# Recognition of a DUF523 domain by a minibinder

The surface in question belongs to a bacterial DUF523 domain-containing protein. It consists of a strand and neighbouring helices that present hydrophobic side chains, with charged residues around the rim, and it is covered by a minibinder of 79 residues. All structures and outcomes here come from computational prediction rather than measurement, and real binding may differ.

Target sequence: MEKILISACLVGDKVRYDGRSNYTPLIKQLMEKYELIPFCPEVEGGLLVPRNPSEQKNHKVFDNKGKEVTAYFEKGAELAYNICLYLNIRIAILKERSPSCGVHQVYDGSFSGKLVNGMGVTAKYLKQKGVAVFNEEEILSLLNQ

Starting binder sequence: DELEELRRYFRFLRKRFKGVFLIASENPDGTVTVFFIDFDEKEAYERRFSSLREAVDSARKVLRSGSEEVLDRVFRERI

In the starting model, binder residues F21, I23, F35, I37 and F39 spread over a patch that includes target I37, F39, L79, I83, Y86 and L87. The binder's first helix lies alongside, pairing R7 with target D13 and R14 with target E44. Every mutation is made in the binder, and each mutant is built on and compared with the baseline, the best design up to that point.

## 1. L3→R

L3→R, in the first helix, is predicted to be advantageous. The leucine only grazes target D13, whereas the arginine forms a salt bridge with it and donates a hydrogen bond to the backbone of target V11. Binder R7 also comes to rest against target V15. A long, positively charged side chain probably suits this acidic spot better than a hydrocarbon does. The mutant becomes the baseline.

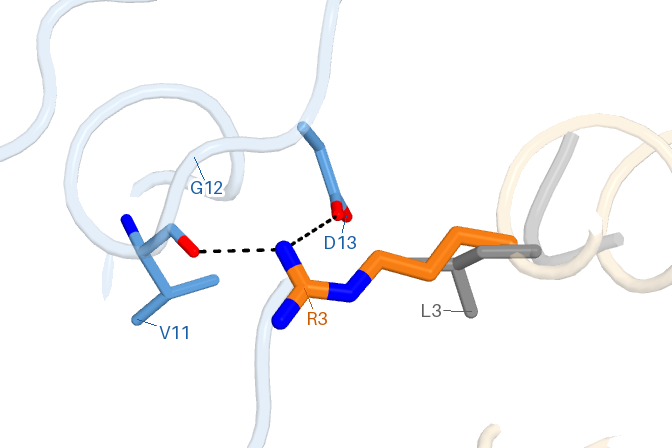
L3→R beside target V11, G12 and D13, with the old side chain in gray, the new one in orange and target residues in blue. Each close-up shows one of several predicted models, with close polar atoms joined by dashes; the discussion ignores those that don't recur across predictions.

## 2. E26→K

The charge reversal E26→K, in the first strand, is predicted to be damaging. Both side chains merely brush target M31, so local contacts offer no explanation. Elsewhere, binder F21 leaves target L79 and binder S25 loses its hydrogen bond to the backbone of target L36, which may reflect a shift of the strand. E26 stays.

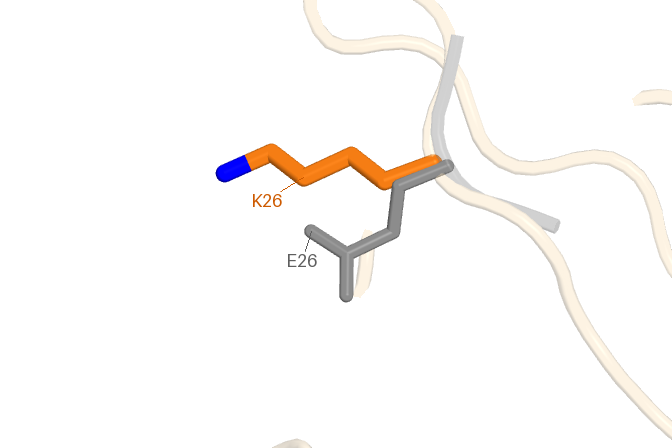
E26→K, with no target residue near enough to be drawn.

## 3. S25→F

For S25→F, also in the first strand, the prediction is highly damaging. The serine's hydrogen bond to the backbone of target L36 gives way to a ring pressed against target E35 and L36. Binder R11 gains contact with target V43, but R3 loses its bond to target V11 and F21 parts from target L79. The ring is probably too bulky for a place where the two proteins approach closely, and it is rejected.

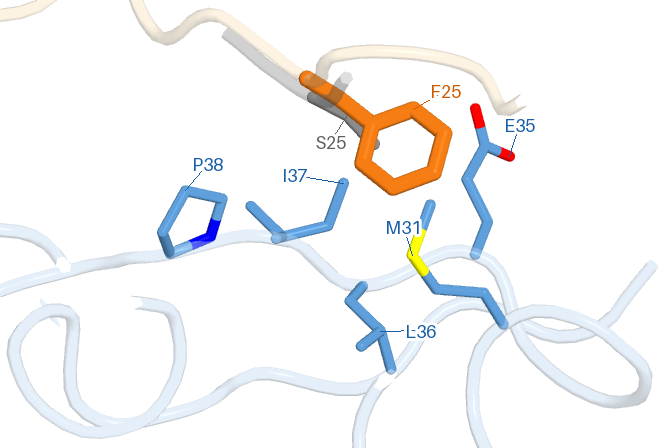
S25→F near target M31, E35, L36, I37 and P38.

## 4. K42→G

K42→G, in the third strand, is predicted to be tolerated. The lysine lies against target Y86, which the glycine hardly reaches. Since removing the entire side chain changes little, this contact appears dispensable. The baseline keeps K42 for now.

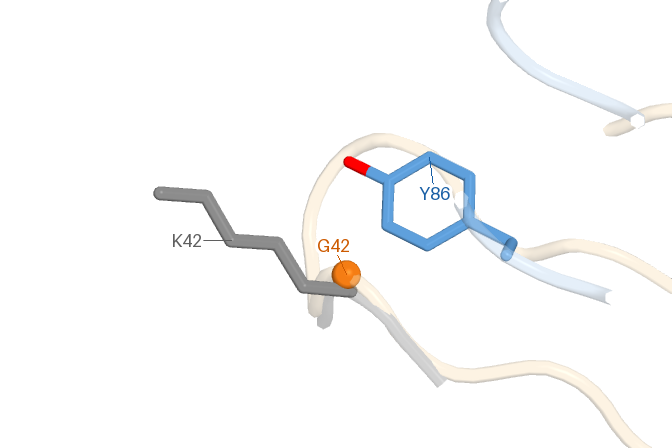
K42→G beside target Y86.

## 5. S58→A

S58→A, in the second helix, is predicted to be neutral. Neither residue makes lasting contact with the target, and the accompanying loss of contact between binder R7 and target V15 has no evident cost. The mutation is not carried forward.

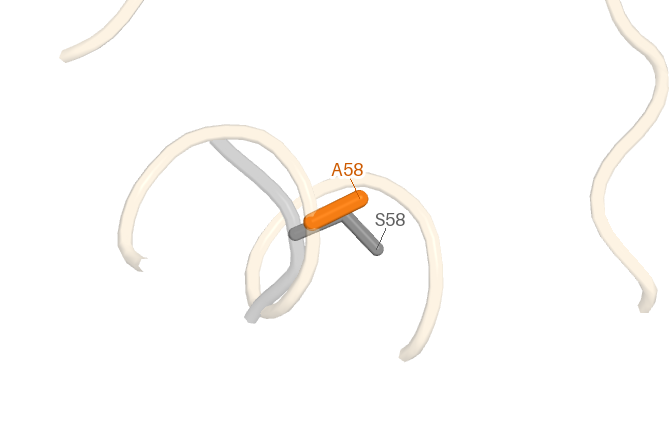
S58→A, with no target residue within drawing range.

## 6. S25→A

Alanine in the first strand, S25→A, is predicted to be tolerated. Without the hydroxyl, the hydrogen bond to target L36 disappears, and the methyl group only skims target residues E35 to P38. Set beside the phenylalanine mutant, this suggests that small size matters more here than the hydrogen bond. Serine is retained.

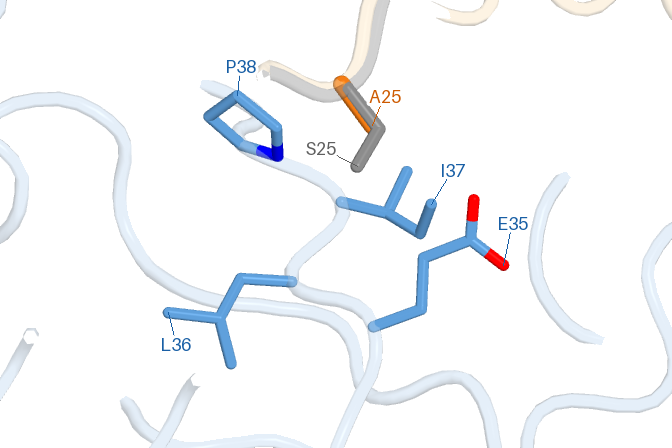
S25→A alongside target E35, L36, I37 and P38.

## 7. R7→M/S25→Y/F35→R

Together, R7→M/S25→Y/F35→R are predicted to be highly damaging. The mutant cannot be placed reliably on the target, so its contacts are unknown. In the baseline, R7 engages target D13 and V15, S25 bonds to target L36, and F35, in the second strand, lies on target K3, E35, I37 and L87. Tyrosine may crowd position 25, and arginine brings a charge to a partly hydrophobic site, but no one mutation can be blamed. All three are discarded.

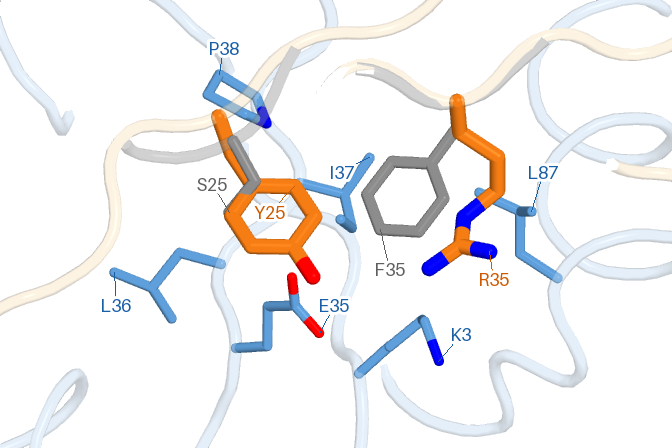
F35→R and S25→Y, with the mutant laid onto the baseline's pose, near target K3, E35, L36, I37, P38 and L87.

## 8. S25→V

S25→V is predicted to be damaging. Valine trades the hydrogen bond to target L36 for packing against target I37. Binder I23 shifts from target F39 to I83, and binder R3 loses its links to target V11 and D13. Because alanine gives up the same hydrogen bond harmlessly, the likelier cause is valine's branched bulk. The baseline stands.

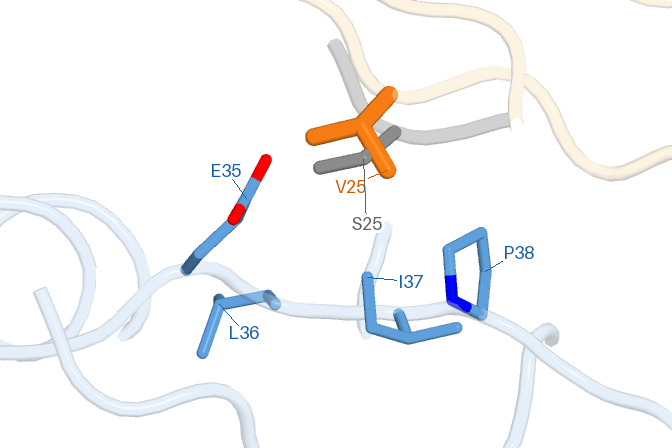
S25→V next to target E35, L36, I37 and P38.

## 9. F35→W

Enlarging the second-strand ring with F35→W is predicted to be damaging. Tryptophan meets the same target residues as phenylalanine: K3, E35, I37 and L87. Farther away, binder R7 loses its salt bridge to target D13. The larger ring may nudge the binder out of position, although the contacts do not settle the cause. Tryptophan is not adopted.

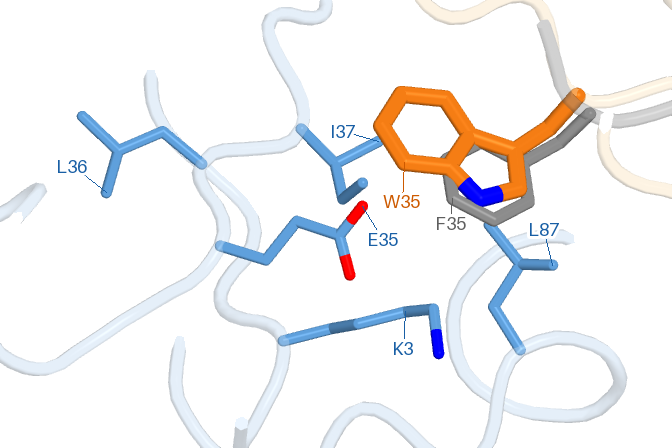
F35→W among target K3, E35, L36, I37 and L87.

## 10. E46→A

E46→A, in the third strand, is predicted to be tolerated. The glutamate makes only glancing contact with target K3, and alanine has no stable partner. In the starting model E46 also lies near the like charge of target E35, yet removing it brings no evident gain. The baseline is unchanged.

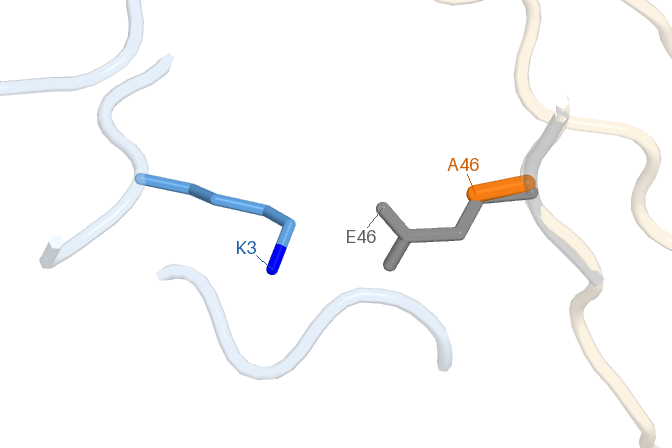
E46→A near target K3.

## 11. I37→K

A highly damaging effect is predicted for I37→K, in the second strand, and no dependable binding pose emerges. The isoleucine nestles against target I83, Y86 and L87, in the middle of the hydrophobic patch. Lysine would presumably have to bury its charge there, at a high cost in lost hydration. Isoleucine stays.

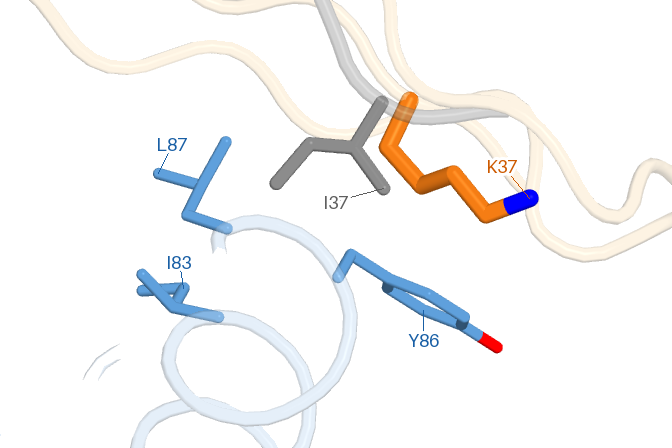
I37→K facing target I83, Y86 and L87.

## 12. P28→L/F35→Y/K42→G

The combination P28→L/F35→Y/K42→G is predicted to be advantageous. In the loop after the first strand, proline touches target M31, while leucine reaches both M31 and E32. Tyrosine preserves the packing of phenylalanine and adds a hydrogen bond to target E35. Binder S25 also turns to target E35, packing against it and bonding to it in place of the L36 backbone. Glycine again gives up most of the contact with target Y86.

K42→G was neutral alone, so the gain plausibly comes from the leucine, the tyrosine or both, but their shares cannot be separated. All three mutations enter the baseline.

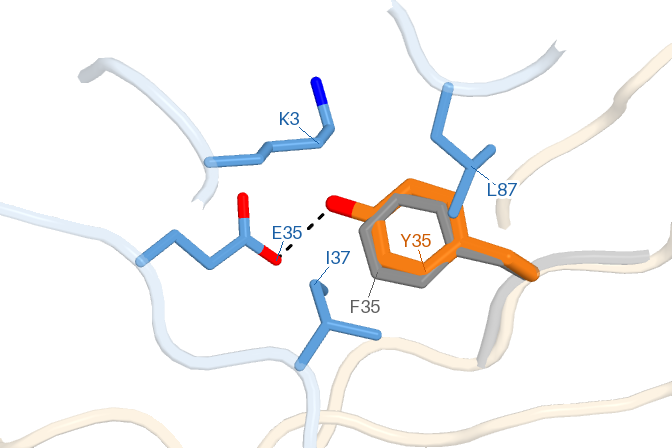
F35→Y with target K3, E35, I37 and L87.

## 13. I23→Y/S25→R/I37→F

I23→Y/S25→R/I37→F is predicted to be highly damaging, leaving no trustworthy pose. In the baseline, I23 rests on target I37 and F39, S25 bonds to target E35, and binder I37 fits against target I83, Y86 and L87. Each replacement is larger, so together they probably overfill the interface, though their individual effects are unknown. None is kept.

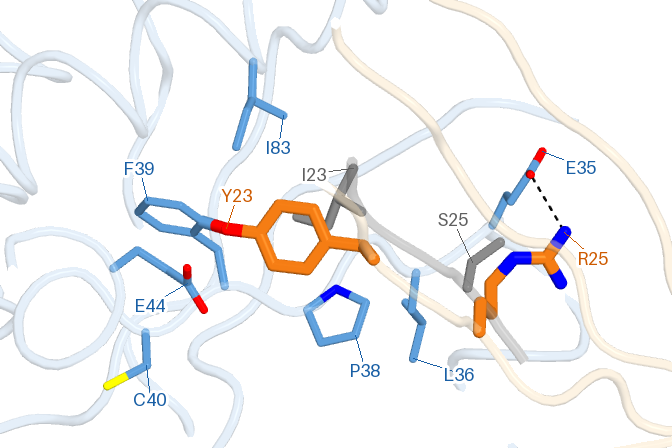
I23→Y and S25→R near target E35, L36, P38, F39, C40, E44 and I83.

## 14. L63→A

L63→A, in the second helix, is predicted to be neutral. Like position 58, this position has no persistent target contact before or after mutation, which fits the lack of effect. The baseline keeps leucine.

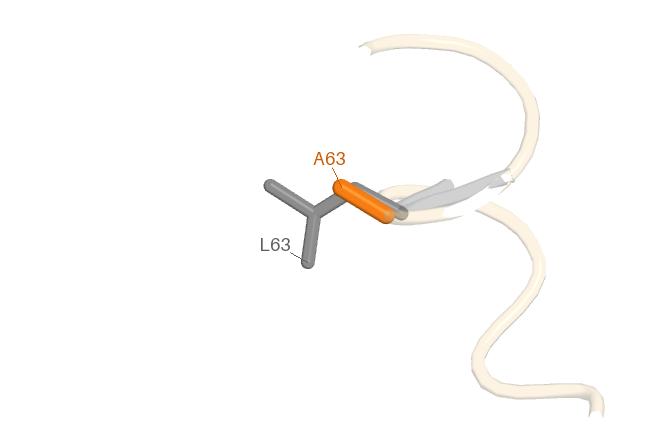
L63→A, with no target residue close enough to appear.

## 15. F39→L

The loop mutation F39→L is predicted to be tolerated. Phenylalanine spans target L79, N82 and Y86, while leucine holds on to L79 alone. A smaller hydrophobic side chain seems sufficient here, but it offers no advantage and F39 remains.

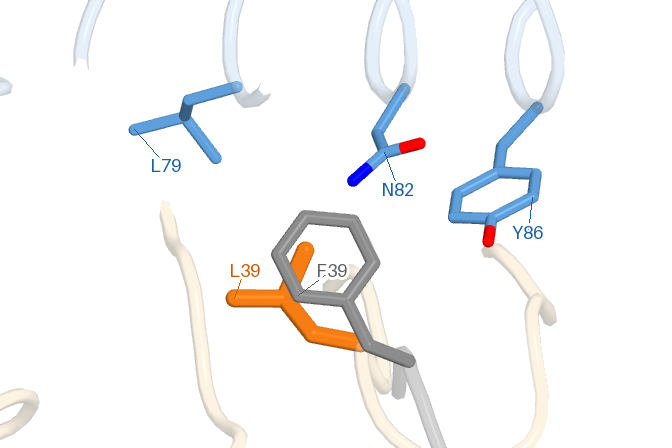
F39→L against target L79, N82 and Y86.

## 16. R7→L

R7→L, in the first helix, is predicted to be advantageous. Arginine's salt bridge to target D13 and its contact with target V15 are lost, and leucine only grazes D13. However, binder E4 now packs against target K14 and forms a salt bridge with it, while binder I23 shifts from target F39 to I83. Binder R3 and R14 give up their hydrogen bonds to the backbone of target V11 and E44, respectively.

With R3 already paired to target D13, a second arginine may be redundant, and replacing it may let the helix settle differently. The mutant becomes the baseline.

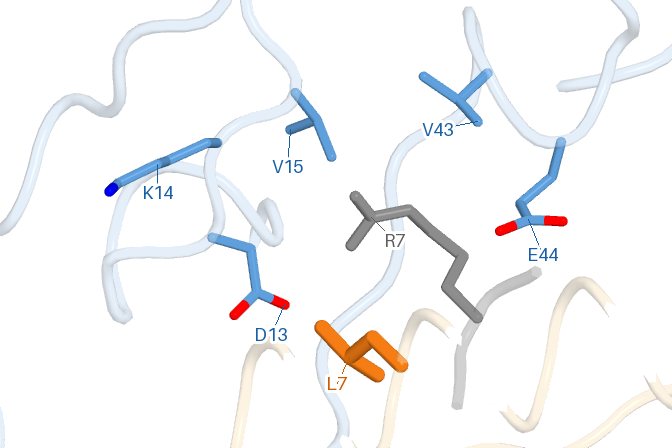
R7→L near target D13, K14, V15, V43 and E44.

## 17. T33→Y

For T33→Y, in the second strand, the predicted effect is damaging. Tyrosine, like threonine, scarcely contacts target E35. Binder E4 loses its packing against target K14, and I23 slips from target I83 back to F39. The hydrogen bond from binder S25 to target L36, which has reappeared in the baseline, also breaks. Any harm from the ring seems indirect, and T33 is retained.

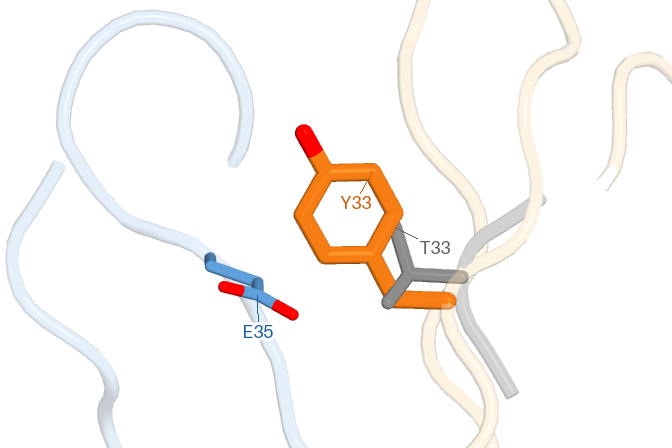
T33→Y beside target E35.

## What the target wants from a binder

The best design is mutant 16, which carries L3→R/R7→L/P28→L/F35→Y/K42→G. It is predicted to be a large improvement on the start, and its interface is modelled with confidence.

Final binder sequence: DEREELLRYFRFLRKRFKGVFLIASENLDGTVTVYFIDFDEGEAYERRFSSLREAVDSARKVLRSGSEEVLDRVFRERI

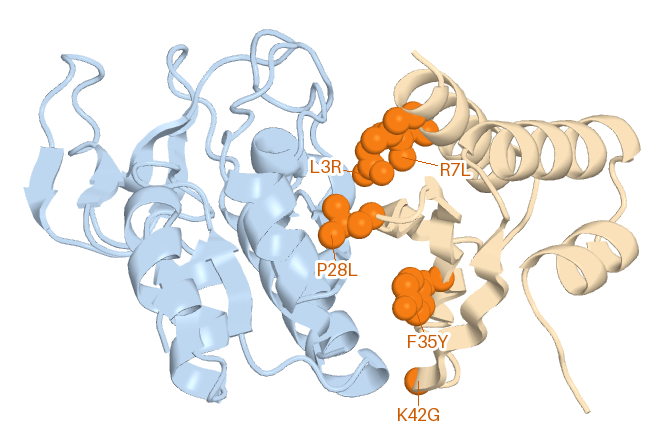
The final complex, with the target in pale blue, the binder in pale orange and side chains that differ from the start as orange spheres.

The predictions favor a hydrophobic centre of well-matched size. Binder F21 and I23 cover target I37, F39 and I83, while binder I37 lies on target I83, Y86 and L87. At binder position 39, either phenylalanine or leucine serves against target L79. Position 35 suits a single aromatic ring, with tyrosine able to bond to target E35; it arrives together with L28, which covers target M31 and E32. Position 25, close to the target's strand, should be as small as serine or alanine.

At the rim, the favored design pairs opposite charges: binder R3 with target D13, E4 with target K14, and R14 with target E44. Once R3 is present, leucine does better than arginine at position 7. Binder positions 42, 46, 58 and 63 accept the smaller residues tried.

The predictions disfavor lysine at binder position 37, branched or bulky side chains at 25, and several enlargements at once in the centre. They also count against tryptophan at 35, lysine at 26 and tyrosine at 33, none of which gains a new partner on the target.